The binder covers a patch of strands and loops on a DUF736 domain-containing protein from Acetobacteraceae. The strands offer a largely hydrophobic surface, bordered by two loops that carry acidic side chains.

Target: MHLGTFTRTENGFFGQITSFLMADDLAIIPNENRTSENAPDYRVLRGLDDDGTDVGCAWARQGERIGLWLAVMIDDPLFVRPLRVRLMPDRDSADSFRLVWNRPEWRHGPH

Starting nanobody: QVQLVESGGGLVQPGGSLRLSCAASGFYFMFFGMNWVRQPPGKGLEWVSGIGDGFRRTVYADSVEGRFTIIRDNDKKMVYLQMTSLKTEDTAVYYCAKDQKPGGSFELENLEHEGQGTQVTVSS

Structure prediction before any mutation:
């Protein structure tokens, strides 16, 4: 499921997340406070300007054929579980990325 | 609710200097290229200069290159145009404009301008 288009700039990634219940601008900016090797590479902010609300984080991944992509986690107290999405490179240009979501498949577990 | 407020215009003699300012609000400033465009008396808009969301990409129209310098301050959400060696042909209303898409395309058809502009008059 395609949730939105993002543009990579020198300052990170900027775009929109859109679903049936969501329509927001998101900024994905470098995490300047790296305290461990497992710390997220990026913060995810919702809103405008430097007053944006932290709504998640992301980790940079390197795909063998696709190159850079991000494992993105967005969370809210109203979510049953964190929203896990992938920011995947788009074929339109080197700076175009698509936010993609797939519902996890579980035979016997909660979601 | 993009808001761009220009200031710093005025009357100067040929060879003079001015510094225009643009205060921006209502969008994630650090992700968008910013531009100056101008409208000479009785003419359409023309693109003057652009700066990408990164400070290293500056572009100028041939007519102003070497005389004008575009600067941005992401902390203050300000864009400036330092103009020197002004000519009578530089007389125009100057507008600050935001690129519609993140980064910077520096193409007149892809810009938004919402402000009233600031008048620059260069007369002998």
């Amino acid at each position: 499921m395609h949730l939105g288009t993002f543009t990579r700039t020198e300052n990170g990634f900027f775009g929109q997340i859109t679903s049936f219940l969501m329509a927001d601008d998101l900024a994905i900016i470098p995490n300047e406070n790296r305290t461990s090797e497992n710390a997220p590479d990026y913060r995810v902010l919702r809103g405008l300007d430097d007053d944006g609300t932290d709504v998640g984080c992301a980790w940079a991944r390197q795909g063998e054929r696709i190159g850079l992509w991000l494992a993105v986690m967005i969370d809210d107290p109203l979510f049953v579980r964190p929203l896990r999405v992938r920011l995947m490179p788009d074929r339109d240009s080197a700076d175009s990325f698509r936010l993609v979501w797939n519902r996890p498949e579980w035979r016997h577990g909660p979601h | 609710q993009v808001q761009l407020v220009e200031s710093g215009g005025g009357l100067v003699q040929p060879g003079g200097s001015l510094r225009l300012s643009c205060a921006a609000s209502g969008f994630y400033f650090m992700f968008f290229g910013m531009n100056w465009v101008r409208q000479p008396p009785g003419k359409g808009l023309e693109w003057v200069s652009g700066i990408g969301d990164g400070f290293r990409r500056t572009v100028y129209a041939d007519s102003v290159e070497g005389r004008f310098t575009i600067i941005r301050d992401n902390d203050k959400k300000m864009v400036y145009l330092q103009m020197t060696s002004l000519k009578t042909e530089d007389t125009a209303v100057y507008y600050c404009a935001k690129d519609q898409k993140p980064g910077g395309s520096f193409e007149l058809e892809n810009l938004e301008h919402e402000g009233q502009g600031t008048q620059v008059t260069v007369s002998s």

Numbering runs sequentially along each chain and follows no antibody scheme. The target's strands present F14, A27 and I29, while one loop carries T9, E10 and N11 and the other runs from G47 to D51. All structures and outcomes here are computed predictions, untested by experiment. Each design makes substitutions in the parent, the best nanobody so far.

## Position 54

Q: How does G to V at position 54 alter the way the binder recognises the target?

A: Predicted recognition worsens sharply. Binder G54 only grazes target E10, yet with valine the binder cannot be placed reliably. The loop may need glycine's small size or backbone freedom.

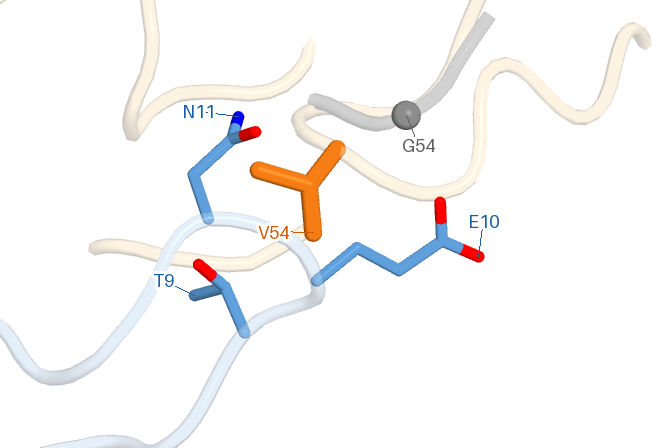
G to V at position 54, overlaid on the parent's pose, with the old residue gray, the new one orange and target T9, E10 and N11 blue. Only one of the repeated predictions is pictured each time, with dashes for its possible hydrogen bonds; the text goes by what most predictions agree on, which may be fewer bonds.

## Positions 27 and 55

Q: Do F to Y at position 27 and F to G at position 55 improve binding?

A: Yes, predicted binding improves, and this becomes the parent. Either ring at 27 just brushes target L48 and D49. Binder F55 has no lasting contact, whereas G55 grazes target E10, and binder R56 gains a salt bridge and a backbone hydrogen bond to that glutamate. Removing the ring at 55 may let the loop approach, though neither substitution is tested alone.

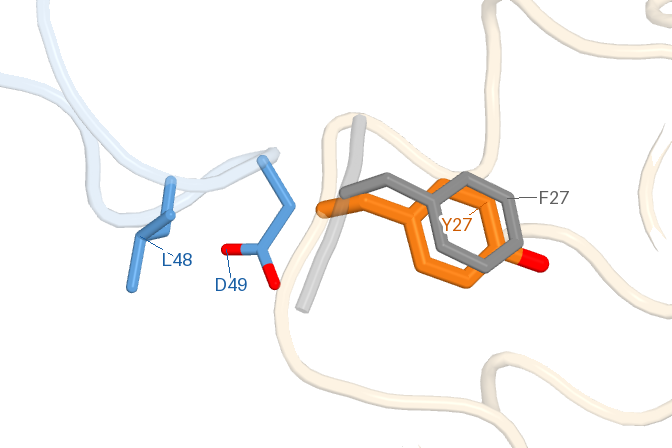
F to Y at position 27, beside target L48 and D49.

## Positions 28 and 54

Q: If we change Y to F at position 28 and G to S at position 54, do we lose affinity?

A: Yes, predicted affinity falls steeply. In the parent, Y28 rests against target F14, A27 and G47 to D49, and the G54 backbone hydrogen-bonds to target E10. The design has no dependable pose, so contacts cannot apportion the loss.

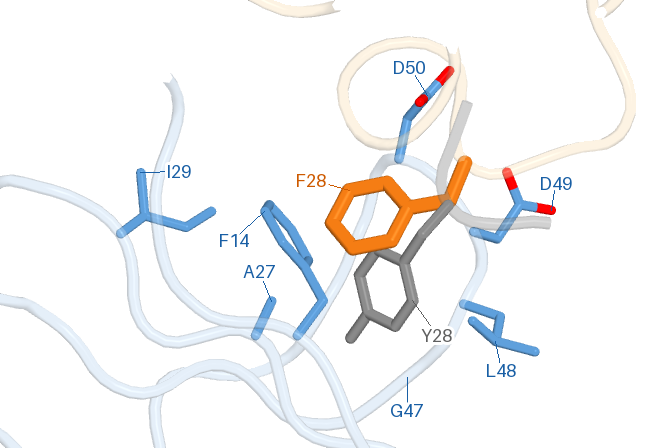
Y to F at position 28, with target F14, A27 and G47 to D50.

## Positions 31 and 53

Q: How do F to L at position 31 and D to S at position 53 alter recognition?

A: Modelled recognition is far worse, with no convincing pose. The parent's F31 lies against target T9, N11 to F14, A27 and I29, while its D53 hydrogen-bonds to target T9 and N11. The smaller replacements could weaken either attachment.

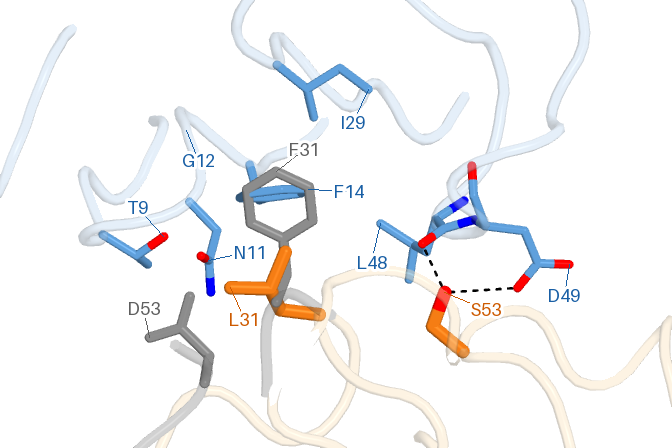
F to L at position 31 and D to S at position 53, with target T9, N11, F14 and I29.

## Position 54

Q: Does G to N at position 54 improve binding?

A: No, predicted binding is worse. Asparagine touches and hydrogen-bonds to target E10, but binder D53 loses its packing against target T9 and its bonds to the backbone of target E10 and N11. The added side chain seems to unsettle its neighbour.

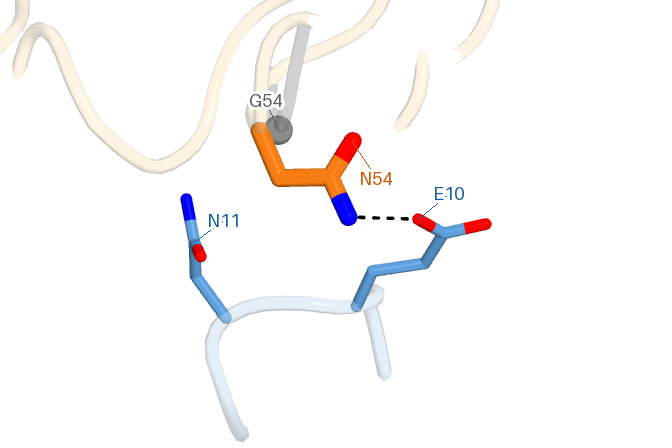
G to N at position 54, beside target E10 and N11.

## Position 31

Q: If we change F to Y at position 31, do we lose affinity?

A: Yes, computed affinity drops greatly. With just one added hydroxyl, the ring's broad contact around target F14, A27 and I29 gives way to an uncertain pose. This hydrophobic site probably has little room for an extra polar group.

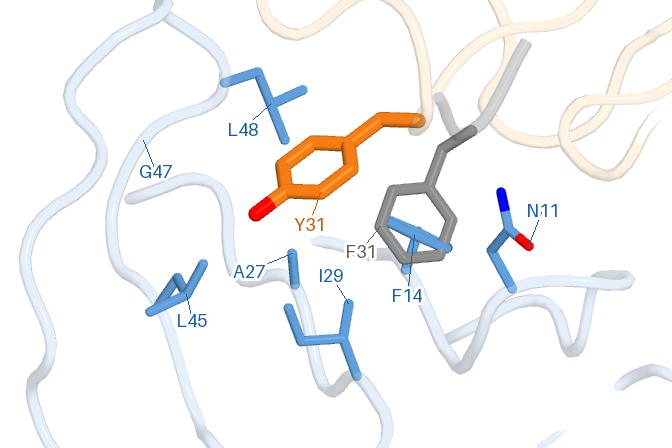
F to Y at position 31, with target N11, F14, A27 and I29.

## Positions 27 and 53

Q: How do Y to F at position 27 and D to L at position 53 alter recognition?

A: Predicted recognition is much poorer, and no reliable pose emerges. Binder Y27 only skims the target, and the starting nanobody docks with phenylalanine there. Suspicion therefore falls on leucine, whose side chain cannot replace aspartate's hydrogen bonds to target T9 and N11.

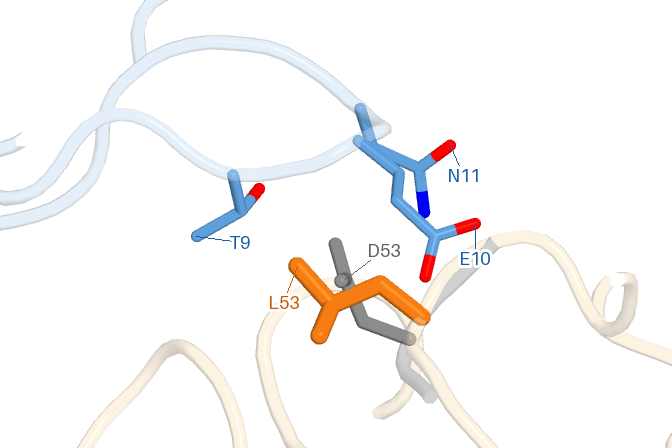
D to L at position 53, overlaid on the parent's pose beside target T9, E10 and N11.

## Positions 27 and 103

Q: Do Y to M at position 27 and G to N at position 103 improve binding?

A: No, modelled binding is far worse, and the binder's placement becomes uncertain. In the parent, Y27 grazes target L48 and D49, and G103 grazes target T9. Such light contacts do not explain the loss.

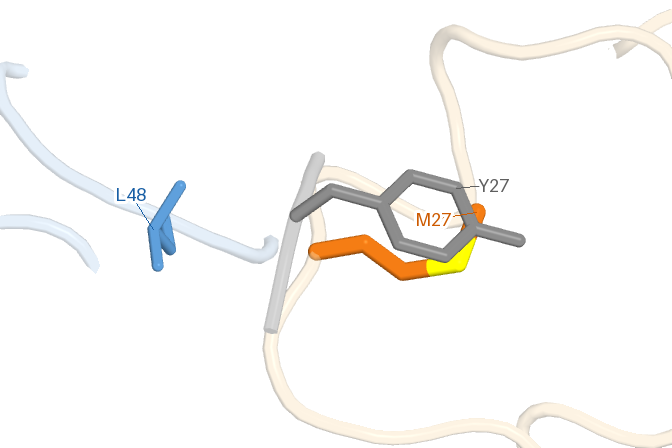
Y to M at position 27, beside target L48.

## Positions 31 and 103

Q: If we change F to Q at position 31 and G to S at position 103, do we lose affinity?

A: Yes, expected affinity falls heavily, with no trustworthy pose. Polar glutamine is probably a poor replacement for a ring against target F14 and I29, though losing the binder glycine near target T9 may also matter.

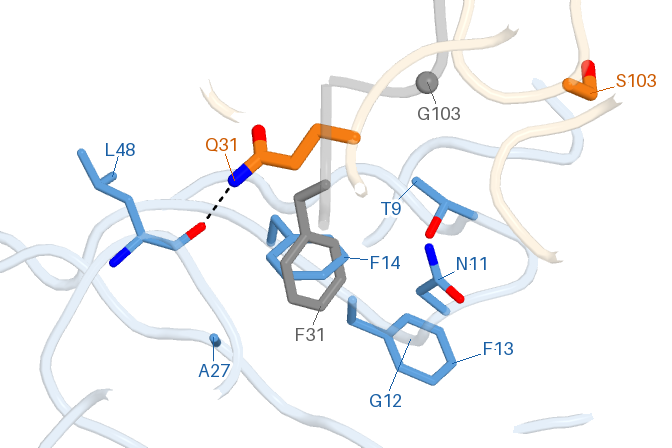
F to Q at position 31 and G to S at position 103, with target T9, N11, F14 and A27.

## Positions 32 and 53

Q: How do F to Y at position 32 and D to K at position 53 alter recognition?

A: Computed recognition worsens greatly, leaving the pose unresolved. The parent's F32 leans on target F14, where a hydroxyl may fit poorly. Lysine might seem to complement target E10, but its side chain cannot accept hydrogen bonds from target T9 and N11 as aspartate can. Either substitution could be responsible.

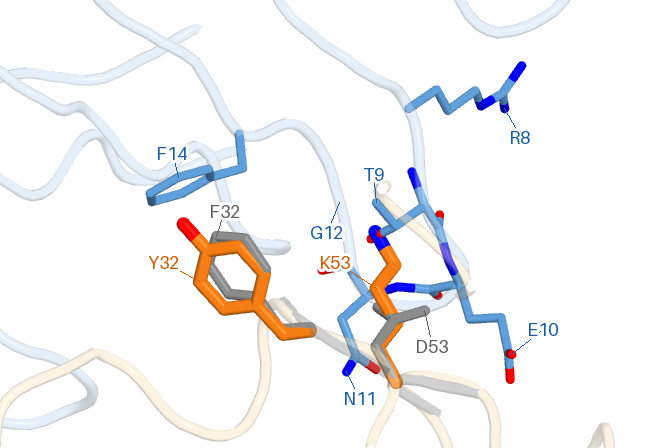
D to K at position 53 and F to Y at position 32, overlaid on the parent's pose with target T9, E10, N11 and F14.

## Positions 26 and 56

Q: Do G to A at position 26 and R to K at position 56 improve binding?

A: No, predicted binding is much worse. Neither residue at 26 holds a steady contact. Lysine keeps arginine's charge and still touches target E10, but the salt bridge disappears, and binder Y28 and F31 lose some packing. Arginine's geometry or glycine's flexibility may be needed.

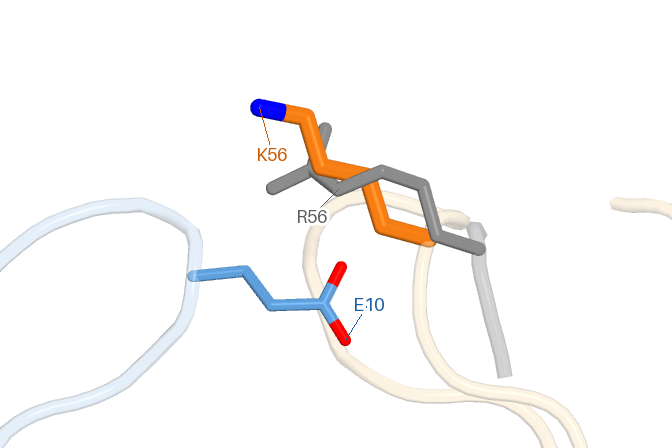
R to K at position 56, beside target E10.

## Position 52

Q: If we change G to S at position 52, do we lose affinity?

A: No, we gain predicted affinity, and this becomes the parent. Where glycine merely brushes target E10, serine hydrogen-bonds to it, as the backbone of binder G55 now does too. A small hydroxyl suits a glutamate partner, apparently outweighing the lost contact between binder P102 and target F14.

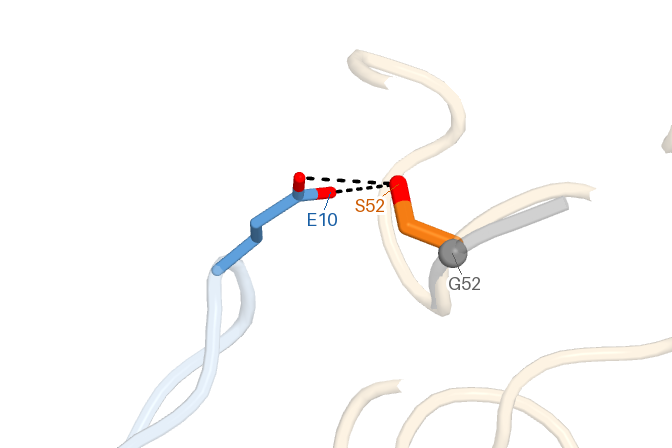
G to S at position 52, beside target E10.

## Positions 28 and 54

Q: With S52 in the parent, how do Y to F at position 28 and G to S at position 54 alter recognition?

A: Modelled recognition worsens. Binder F28 keeps tyrosine's packing but lacks its hydrogen bond to the backbone of target D49. Binder S54 adds a bond to target E10, yet binder D53 loses one to target N11 and binder G55 loses its bond to target E10. A side chain at 54 may again disturb the loop.

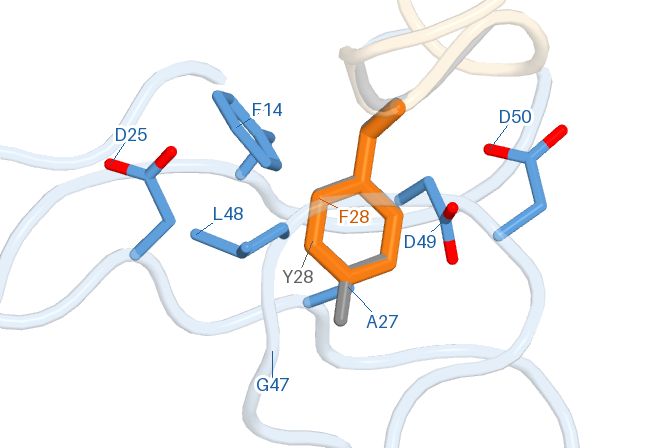
Y to F at position 28, with target F14, A27 and G47 to D50.

## Positions 29 and 55

Q: Do F to T at position 29 and G to D at position 55 improve binding?

A: No, computed binding is far weaker. Position 29 loses its backbone hydrogen bond to target D50, and binder K77 loses its salt bridge to target D49. Binder D55 keeps the backbone bond to target E10 but brings a negative charge close to it. Both repulsion and lost contacts plausibly contribute.

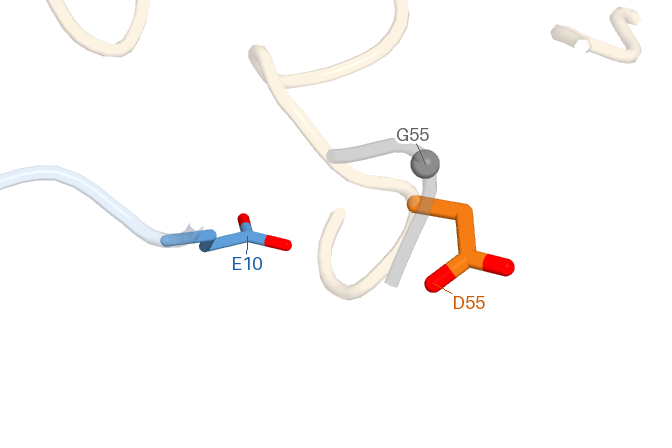
G to D at position 55, beside target E10.

## Positions 31 and 57

Q: If we change F to I at position 31 and R to N at position 57, do we lose affinity?

A: Yes, predicted affinity falls sharply. In place of the ring's broad contact, isoleucine reaches only target F14 and L48, and binder Y28 and F32 both lose their hold on target F14. Position 57 goes from grazing target E10 to hydrogen-bonding with it, which seems too little to compensate.

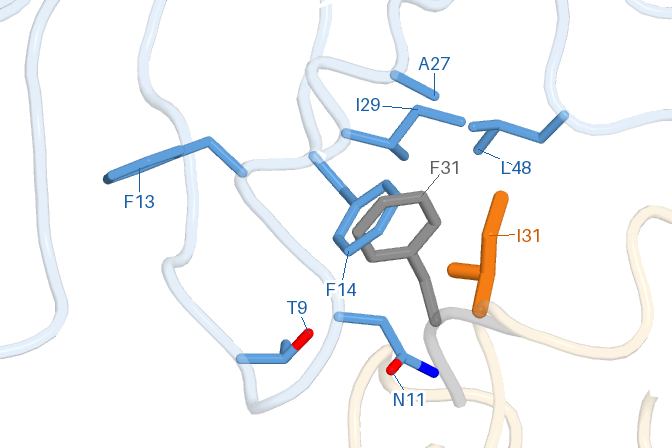
F to I at position 31, with target F14, A27, I29 and L48.

## Positions 28 and 112

Q: How do Y to F at position 28 and E to Q at position 112 alter recognition?

A: Predicted recognition improves, and both substitutions are kept. Binder F28 gives up contact with target L48 and the hydrogen bond to target D49 but retains its other packing, while binder P102 regains target F14. Position 112 has no steady contact before or after, though shedding a negative charge may suit this acidic site. Neither substitution can be credited alone, but the result suggests that S54 is the liability in the earlier pairings with F28.

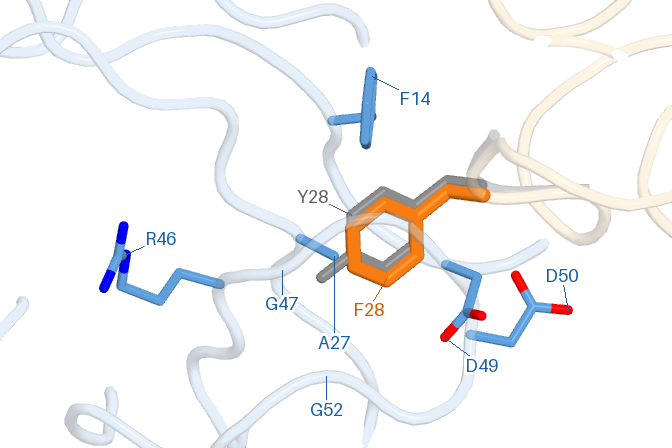
Y to F at position 28, with target F14, A27, G47, D49 and D50.

## What the target wants

The best design carries Y27, F28, S52, G55 and Q112. It ranks far above the start, with a confidently predicted interface.

Its sequence: QVQLVESGGGLVQPGGSLRLSCAASGYFFMFFGMNWVRQPPGKGLEWVSGISDGGRRTVYADSVEGRFTIIRDNDKKMVYLQMTSLKTEDTAVYYCAKDQKPGGSFELENLQHEGQGTQVTVSS

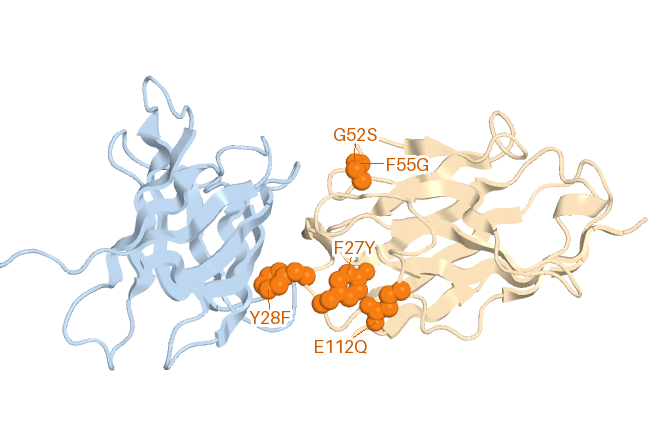
The final complex, with the target pale blue, the binder pale orange and side chains that differ from the start as orange spheres.

The predictions favor an aromatic cluster on target F14: phenylalanine at binder positions 31 and 32 and a ring at 28 that need not carry a hydroxyl, supported by P102. Every design replacing binder F31 fares far worse. Alongside, the backbone of binder residues 27, 29 and 30 hydrogen-bonds to the target loop at L48 and D50.

Against target T9 to N11, they favor a compact binder loop rich in hydrogen bonds: serine at 52, aspartate at 53, glycines at 54 and 55, and arginine at 56. They most directly disfavor a hydroxyl on ring 31 and a side chain at 54. Paired substitutions also caution against replacing binder D53 or R56, or putting an acid at 55 beside target E10.